Q: The target is an ACT domain-containing protein from Bacilli.

Target sequence: MKAIITVVGKDQKRIEAGVATKVVELGLKIDDISQTVLDEYFTMMAVVSSDEKKDFQSWKNSVSIFM

Starting minibinder: SSIFIYMVPNVEGGDEVATMKVEEDPDEDESEEEKKKAKRLLVKIIKFVLRRYKRILKKLGIYGAKIVIIDFKDGKKLTVDLDNIDSDVEKLLN

Predicted complex (target, then binder):
Amino acid sequence: MKAIITVVGKDQKRIEAGVATKVVELGLKIDDISQTVLDEYFTMMAVVSSDEKKDFQSWKNSVSIFM
Amino acid sequence: SSIFIYMVPNVEGGDEVATMKVEEDPDEDESEEEKKKAKRLLVKIIKFVLRRYKRILKKLGIYGAKIVIIDFKDGKKLTVDLDNIDSDVEKLLN
């Protein structure tokens, strides 16, 4: 299972820490990371993968509460 | 004010639809001028994210996802064709 996590916000360090935390909590592997700054906003896009143990609904809810 | 965007894979019906959730801080006490500026910035960010998303899917060999549904916190939805990103996202400014 592959997914793309995208986070945008002004606090780069909080975003980096938050994404790293969620990746570890969900047992995800990072396949690729893309980061840039658009105006005052830091954007982070991470391609992640997991084994077959995680269901779609649990993943969706966990990512939502990250914000 | 912060903008939080995340992507949900395979929402319904298979590989051709993806969902993007966009969450803005709704409790900011901003002027109308600041709201307009923030909305134009949001449009720029969404376009950038969707262009990068399309490129990443292509690189991974996943080219069936042509539609992204954007869910906003207020319940509004925008449907974006990945072949018409700019024109579909600009509808937010109308």

A: All structures and binding outcomes here are computer predictions, not measurements.

Q: What does V8M/R52K do to the starting binder?

A: Predicted binding is essentially unchanged, so the start remains the baseline. On the binder's first strand, V8 rests against target F56 and K60, whereas methionine only grazes A3 and K60. On its first helix, K52 keeps arginine's contacts with target S34 and M45 and adds a salt bridge to D32. The effects may cancel.

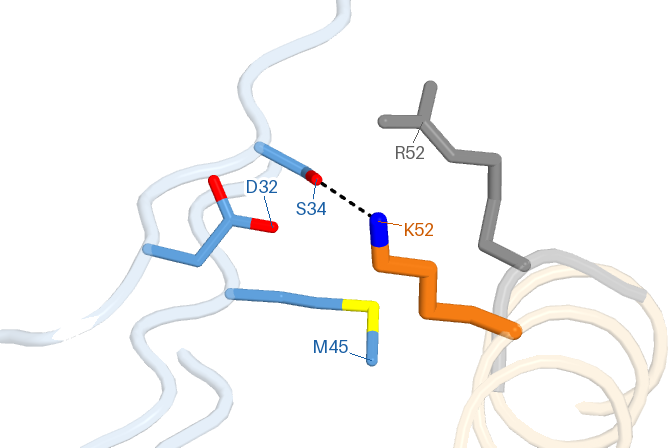
R52K beside target D32, S34 and M45, with the old side chain gray, the new one orange and target residues blue. Only one of the repeated predictions is pictured each time, with dashes for its possible hydrogen bonds; only those that persist from model to model count as bonds in the text.

Q: What about Y6A/P9V?

A: Predicted binding is improved, making this the baseline. Alanine keeps tyrosine's contact with target V63 but loses its hydrogen bond to S64. Further along the first strand, proline brushes only target K2, while valine also brushes A3 and I4. The binder shifts, and its Y53 hydrogen-bonds to target T6. Valine offers a backbone NH that proline lacks, which may suit the strand, though neither mutation is tested alone.

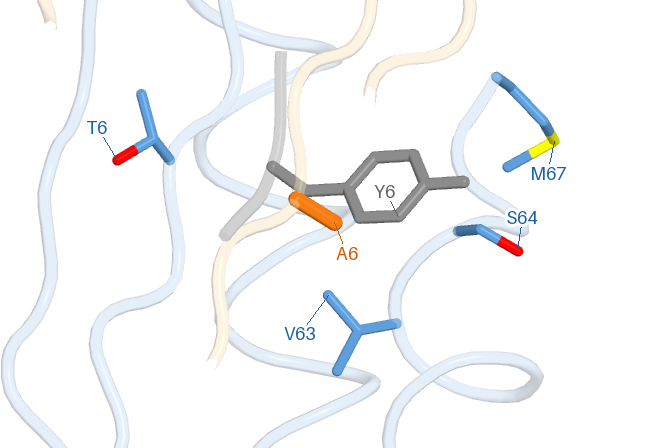
Y6A with target T6, V63, S64 and M67.

Q: And V8A/K44W?

A: This design scores below the baseline. Alanine barely reaches target W59, which valine sits against. On the helix, tryptophan trades lysine's salt bridge with target D39 for contact with L38. Either loss could matter, and neither mutation is kept.

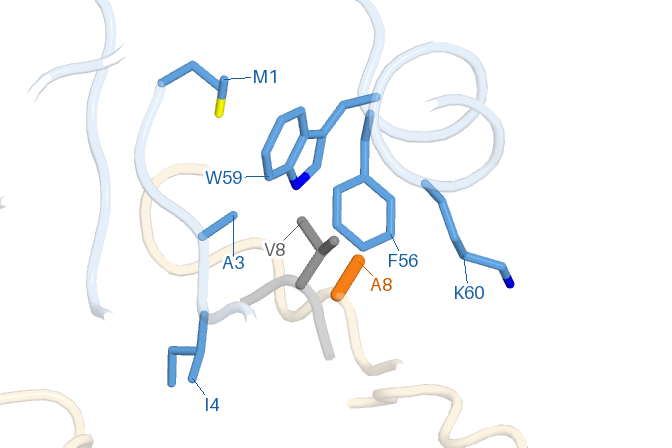
V8A near target I4, F56 and W59.

Q: How does K44L/I56M fare?

A: It is a poorer predicted binder and is set aside. Methionine extends the reach of helix position 56 from target I4 to M45 and V47, but uncharged leucine cannot keep the salt bridge to target D39, and binder V49 loses target M45. The added nonpolar contact apparently does not make up the difference.

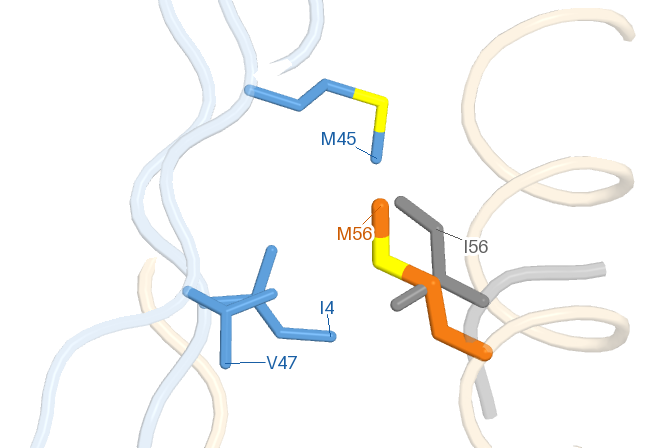
I56M with target I4, M45 and V47.

Q: What comes of I5N/L60D?

A: By the model, it is less likely to bind, so the baseline stays. Binder I5 lies against target V8, and L60, on the helix, against target K2. The mutant cannot be placed reliably, so its contacts are unknown. Both mutations put polar groups where hydrocarbon meets the target, and shielding those groups from water may be costly.

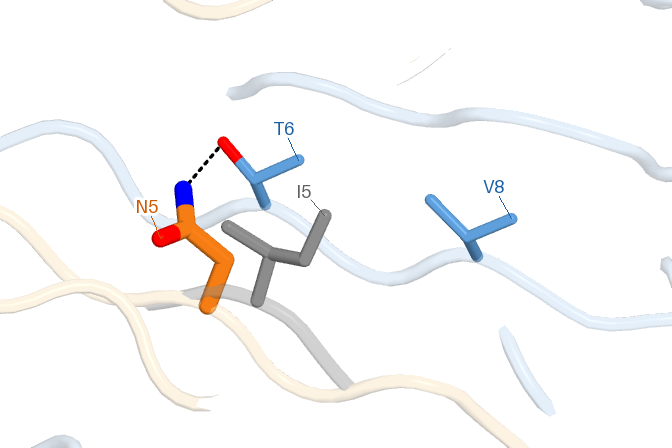
I5N near target T6 and V8.

Q: What happens with V17G/K21L/I56M?

A: Predicted binding is reduced, and all three are dropped. Glycine gives up a faint loop contact with target F56. On the second strand, L21 meets target K60, where lysine only skims S64. M56 again reaches target M45 while binder V49 loses it. Both designs with M56 fall short, which casts suspicion on it without isolating it.

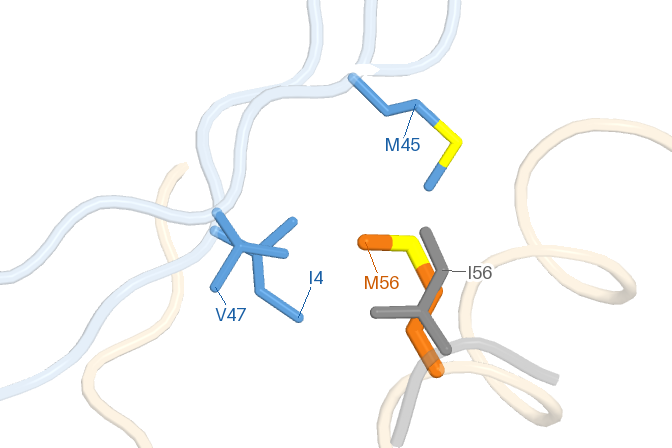
I56M beside target I4, M45 and V47.

Q: How about V8F/I45K/R52K?

A: It scores far below the baseline and is discarded, with no trustworthy bound structure. In the baseline, binder V8 touches target W59, R52 meets target S34 and M45, and helix residue I45 nestles against target V8 and Y41. R52K appeared earlier in a neutral design, so likelier causes are a charge buried at position 45 or an oversized ring at position 8.

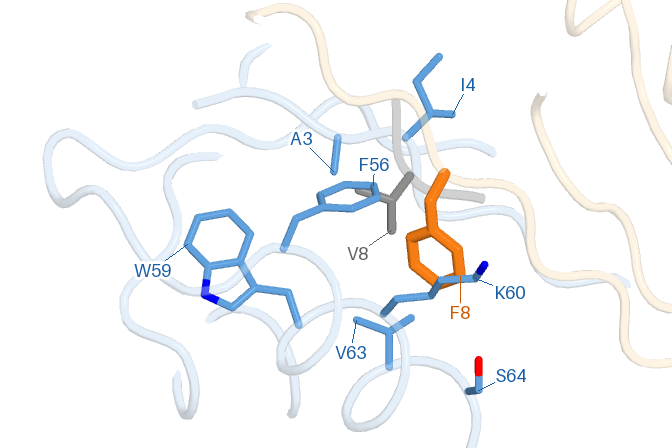
V8F with target F56, W59, K60 and V63.

Q: What does S1I/A6S/V49F do?

A: This is a poorer predicted binder, leaving the baseline in place. Before mutation, binder S1 grazes target Y41, A6 touches target V63, and helix residue V49 sits on target T6 and M45. The model finds no dependable arrangement afterward. Phenylalanine might crowd the helix against the target's sheet, or serine might suit its nonpolar neighbor less well.

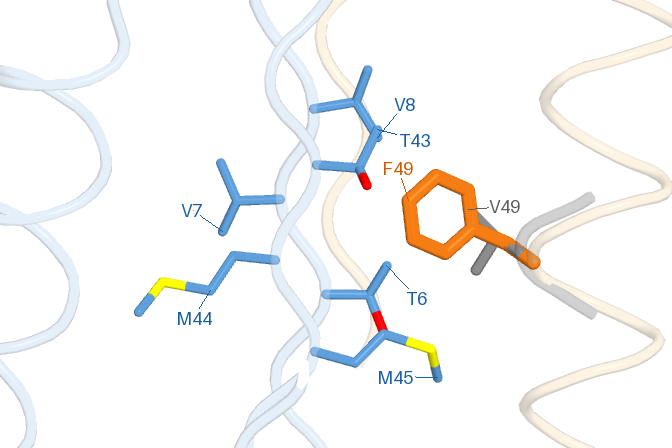
V49F near target T6, V8, T43 and M45.

Q: And I3E/I5L?

A: Predicted binding is reduced, so neither carries forward. Binder position 3 leaves the ring of target Y41 for G9, and position 5 moves from target V8 to V7, V63 and S64. Between them, binder F4 loses target V7, F66 and M67. Isoleucine's branched side chain favors strands, and replacing two may alter how this strand lies.

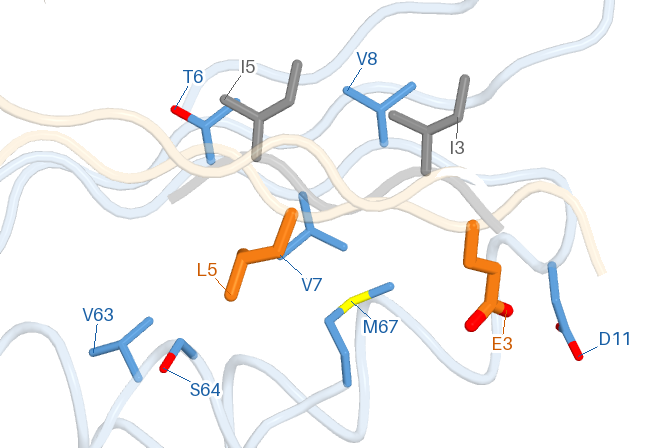
I5L and I3E with target V7, V8, V63 and S64.

Q: Where does I3V/A6G/I70V land?

A: It scores below the baseline and is not kept. The shorter V3 loses target Y41 and only skims V8 and G9. Glycine, lacking alanine's methyl group, gives up target V63. Position 70, on the third strand, has no lasting target contact either way, so trimming the first strand seems the likelier cause.

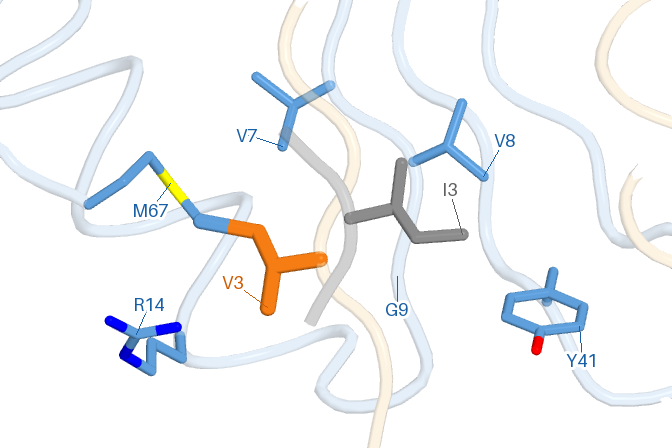
I3V near target V8, G9 and Y41.

Q: What about S2N/N10D?

A: Predicted binding is greatly improved, and this becomes the baseline. Neither original residue, at opposite ends of the first strand, holds a steady contact. N2 now brushes target K10 and Y41, and D10 brushes target M1, K2, A3, F56 and K60. Elsewhere, binder F4, V8 and L41 gain target V63, I5 and Y41, respectively. Aspartate may benefit from the nearby lysines, but such light contacts do not explain so large a gain.

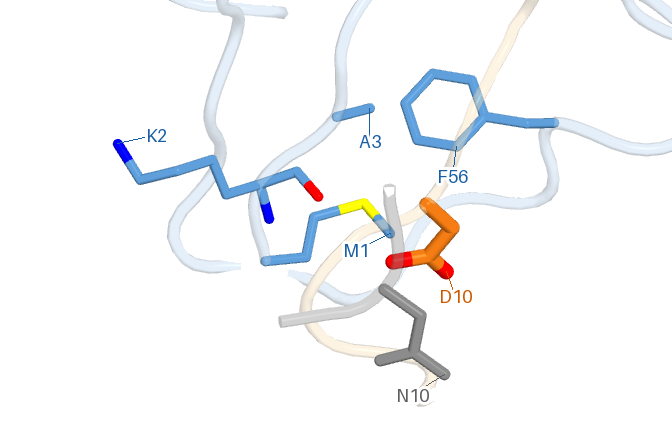
N10D with target M1, K2, A3 and F56.

Q: How does G14D/L92I fare?

A: It scores about level with the baseline, which stays. Binder position 14 is in a loop and 92 is on the second helix. Neither engages the target steadily before or after, consistent with the lack of effect.

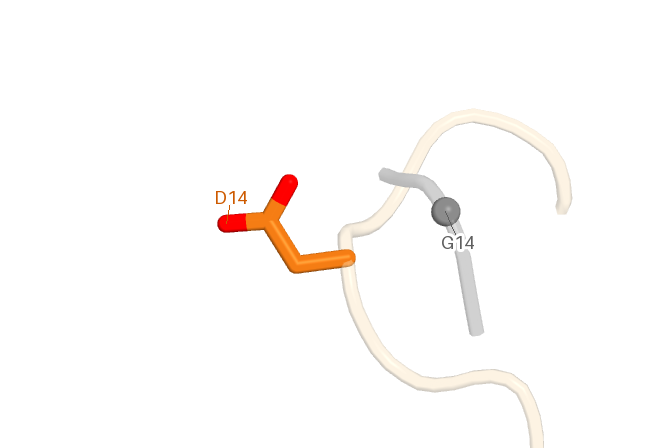
G14D, with no target residue close enough to draw.

Q: What happens with I3V/I45E?

A: The design is far less likely to bind, by the model, and is dropped. Baseline I3 rests on target Y41 and makes a backbone hydrogen bond to it, while I45 covers target V8 and Y41. No reliable complex emerges for the mutant. Designs with either charge at position 45 have now fallen sharply, suggesting this patch needs a nonpolar partner, although both carry other mutations.

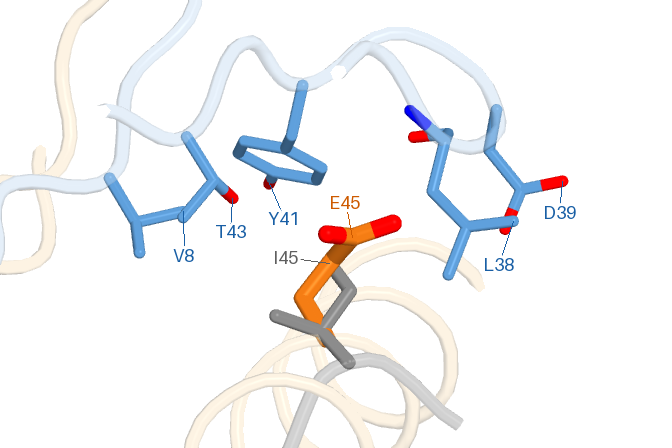
I45E beside target V8, L38, D39 and Y41.

Q: And M7Q/E12D/K21L?

A: Predicted binding is sharply reduced, so the baseline holds. Q7 keeps methionine's backbone hydrogen bond with target T6. In the loop, E12 hydrogen-bonds to the backbone of target M1 and K2, whereas the shorter D12 scarcely reaches M1. L21 loses lysine's contact with target V63, and binder I3 loses its hydrogen bond to target Y41. A polar side chain at position 7 may unsettle the strand, but the effects cannot be separated.

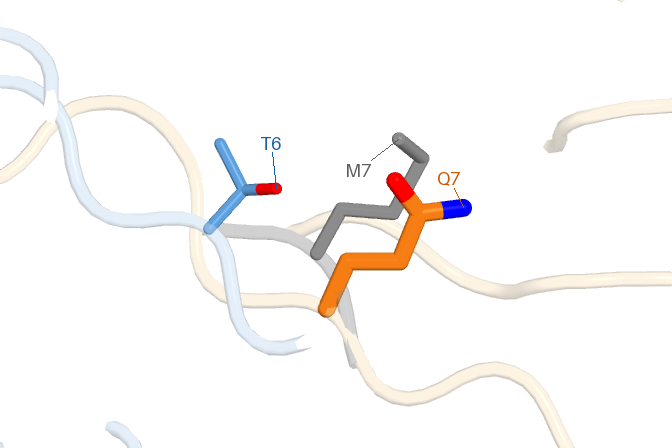
M7Q beside target T6.

Q: What does S1W/D10E do?

A: It gives a much poorer predicted binder and is not adopted. Tryptophan keeps serine's backbone hydrogen bond to target Y41 and also leans on that residue, while glutamate turns a light touch on target K60 into a salt bridge. Between them, however, binder I3 loses its hydrogen bond to target Y41, F4 loses target V63, and V8 loses target I5. Larger residues at the ends may pull the strand's middle out of place.

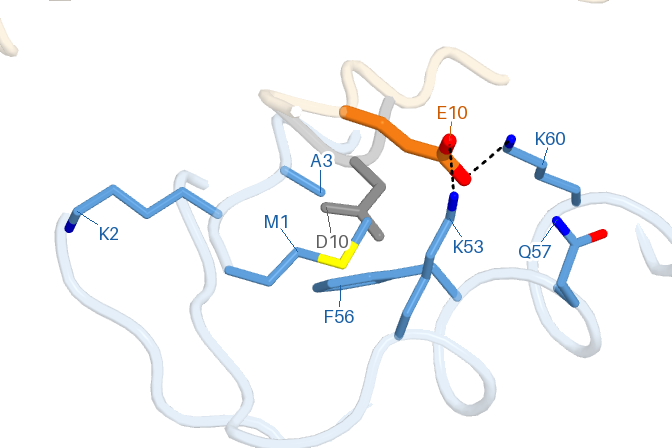
D10E with target K2, F56 and K60.

Q: How about F4T/E12D/V49L?

A: This design scores above the baseline and replaces it. Threonine keeps phenylalanine's contacts with target V63 and M67 but gives up V7 and F66. D12 still touches target M1 and hydrogen-bonds to the backbone of K2. Leucine extends position 49 from target T6 to V8 as well, perhaps filling space under the helix, though no mutation can be credited alone. The gain comes despite binder K44 and K59 losing their salt bridges to target D39 and D32.

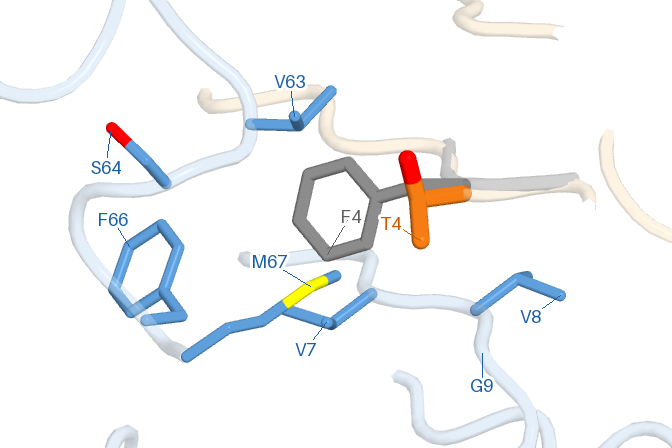
F4T with target V7, V63, F66 and M67.

Q: Which design is best overall?

A: That last one, a far better predicted binder than the start, with a confidently modelled interface. It carries S2N/F4T/Y6A/P9V/N10D/E12D/V49L.

Final sequence: SNITIAMVVDVDGGDEVATMKVEEDPDEDESEEEKKKAKRLLVKIIKFLLRRYKRILKKLGIYGAKIVIIDFKDGKKLTVDLDNIDSDVEKLLN

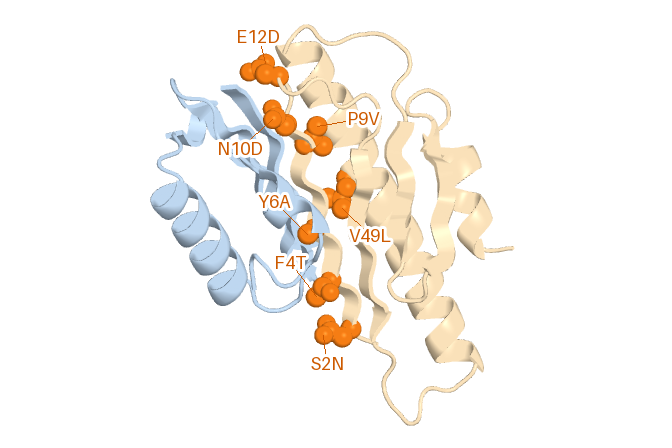
The final complex, with the target pale blue, the binder pale orange and side chains that differ from the start as orange spheres.

Q: What does this target want from a binder?

A: The predictions favor a strand that extends the target's sheet, with binder positions 5, 7, 9 and 11 pairing backbones with target V8, T6, I4 and K2. Along it, they favor isoleucine at 3 and 5, against target Y41 and V8, alanine at 6, methionine at 7, and valine at 9 and at 8, the latter facing target F56, W59 and F66. The best designs also share asparagine at 2 and aspartate at 10.

On the helix, they favor nonpolar residues at 41, 45, 48, 49 and 56, covering target Y41, L38, V8, I4 and M45, and a long basic residue at 52 that hydrogen-bonds to target S34.

Judging from combined mutations, they disfavor charge at 45, polar replacements at 3, 5 or 7, proline at 9, and aromatic rings at 8 or 49. An added salt bridge does not appear to repay disturbing the strand.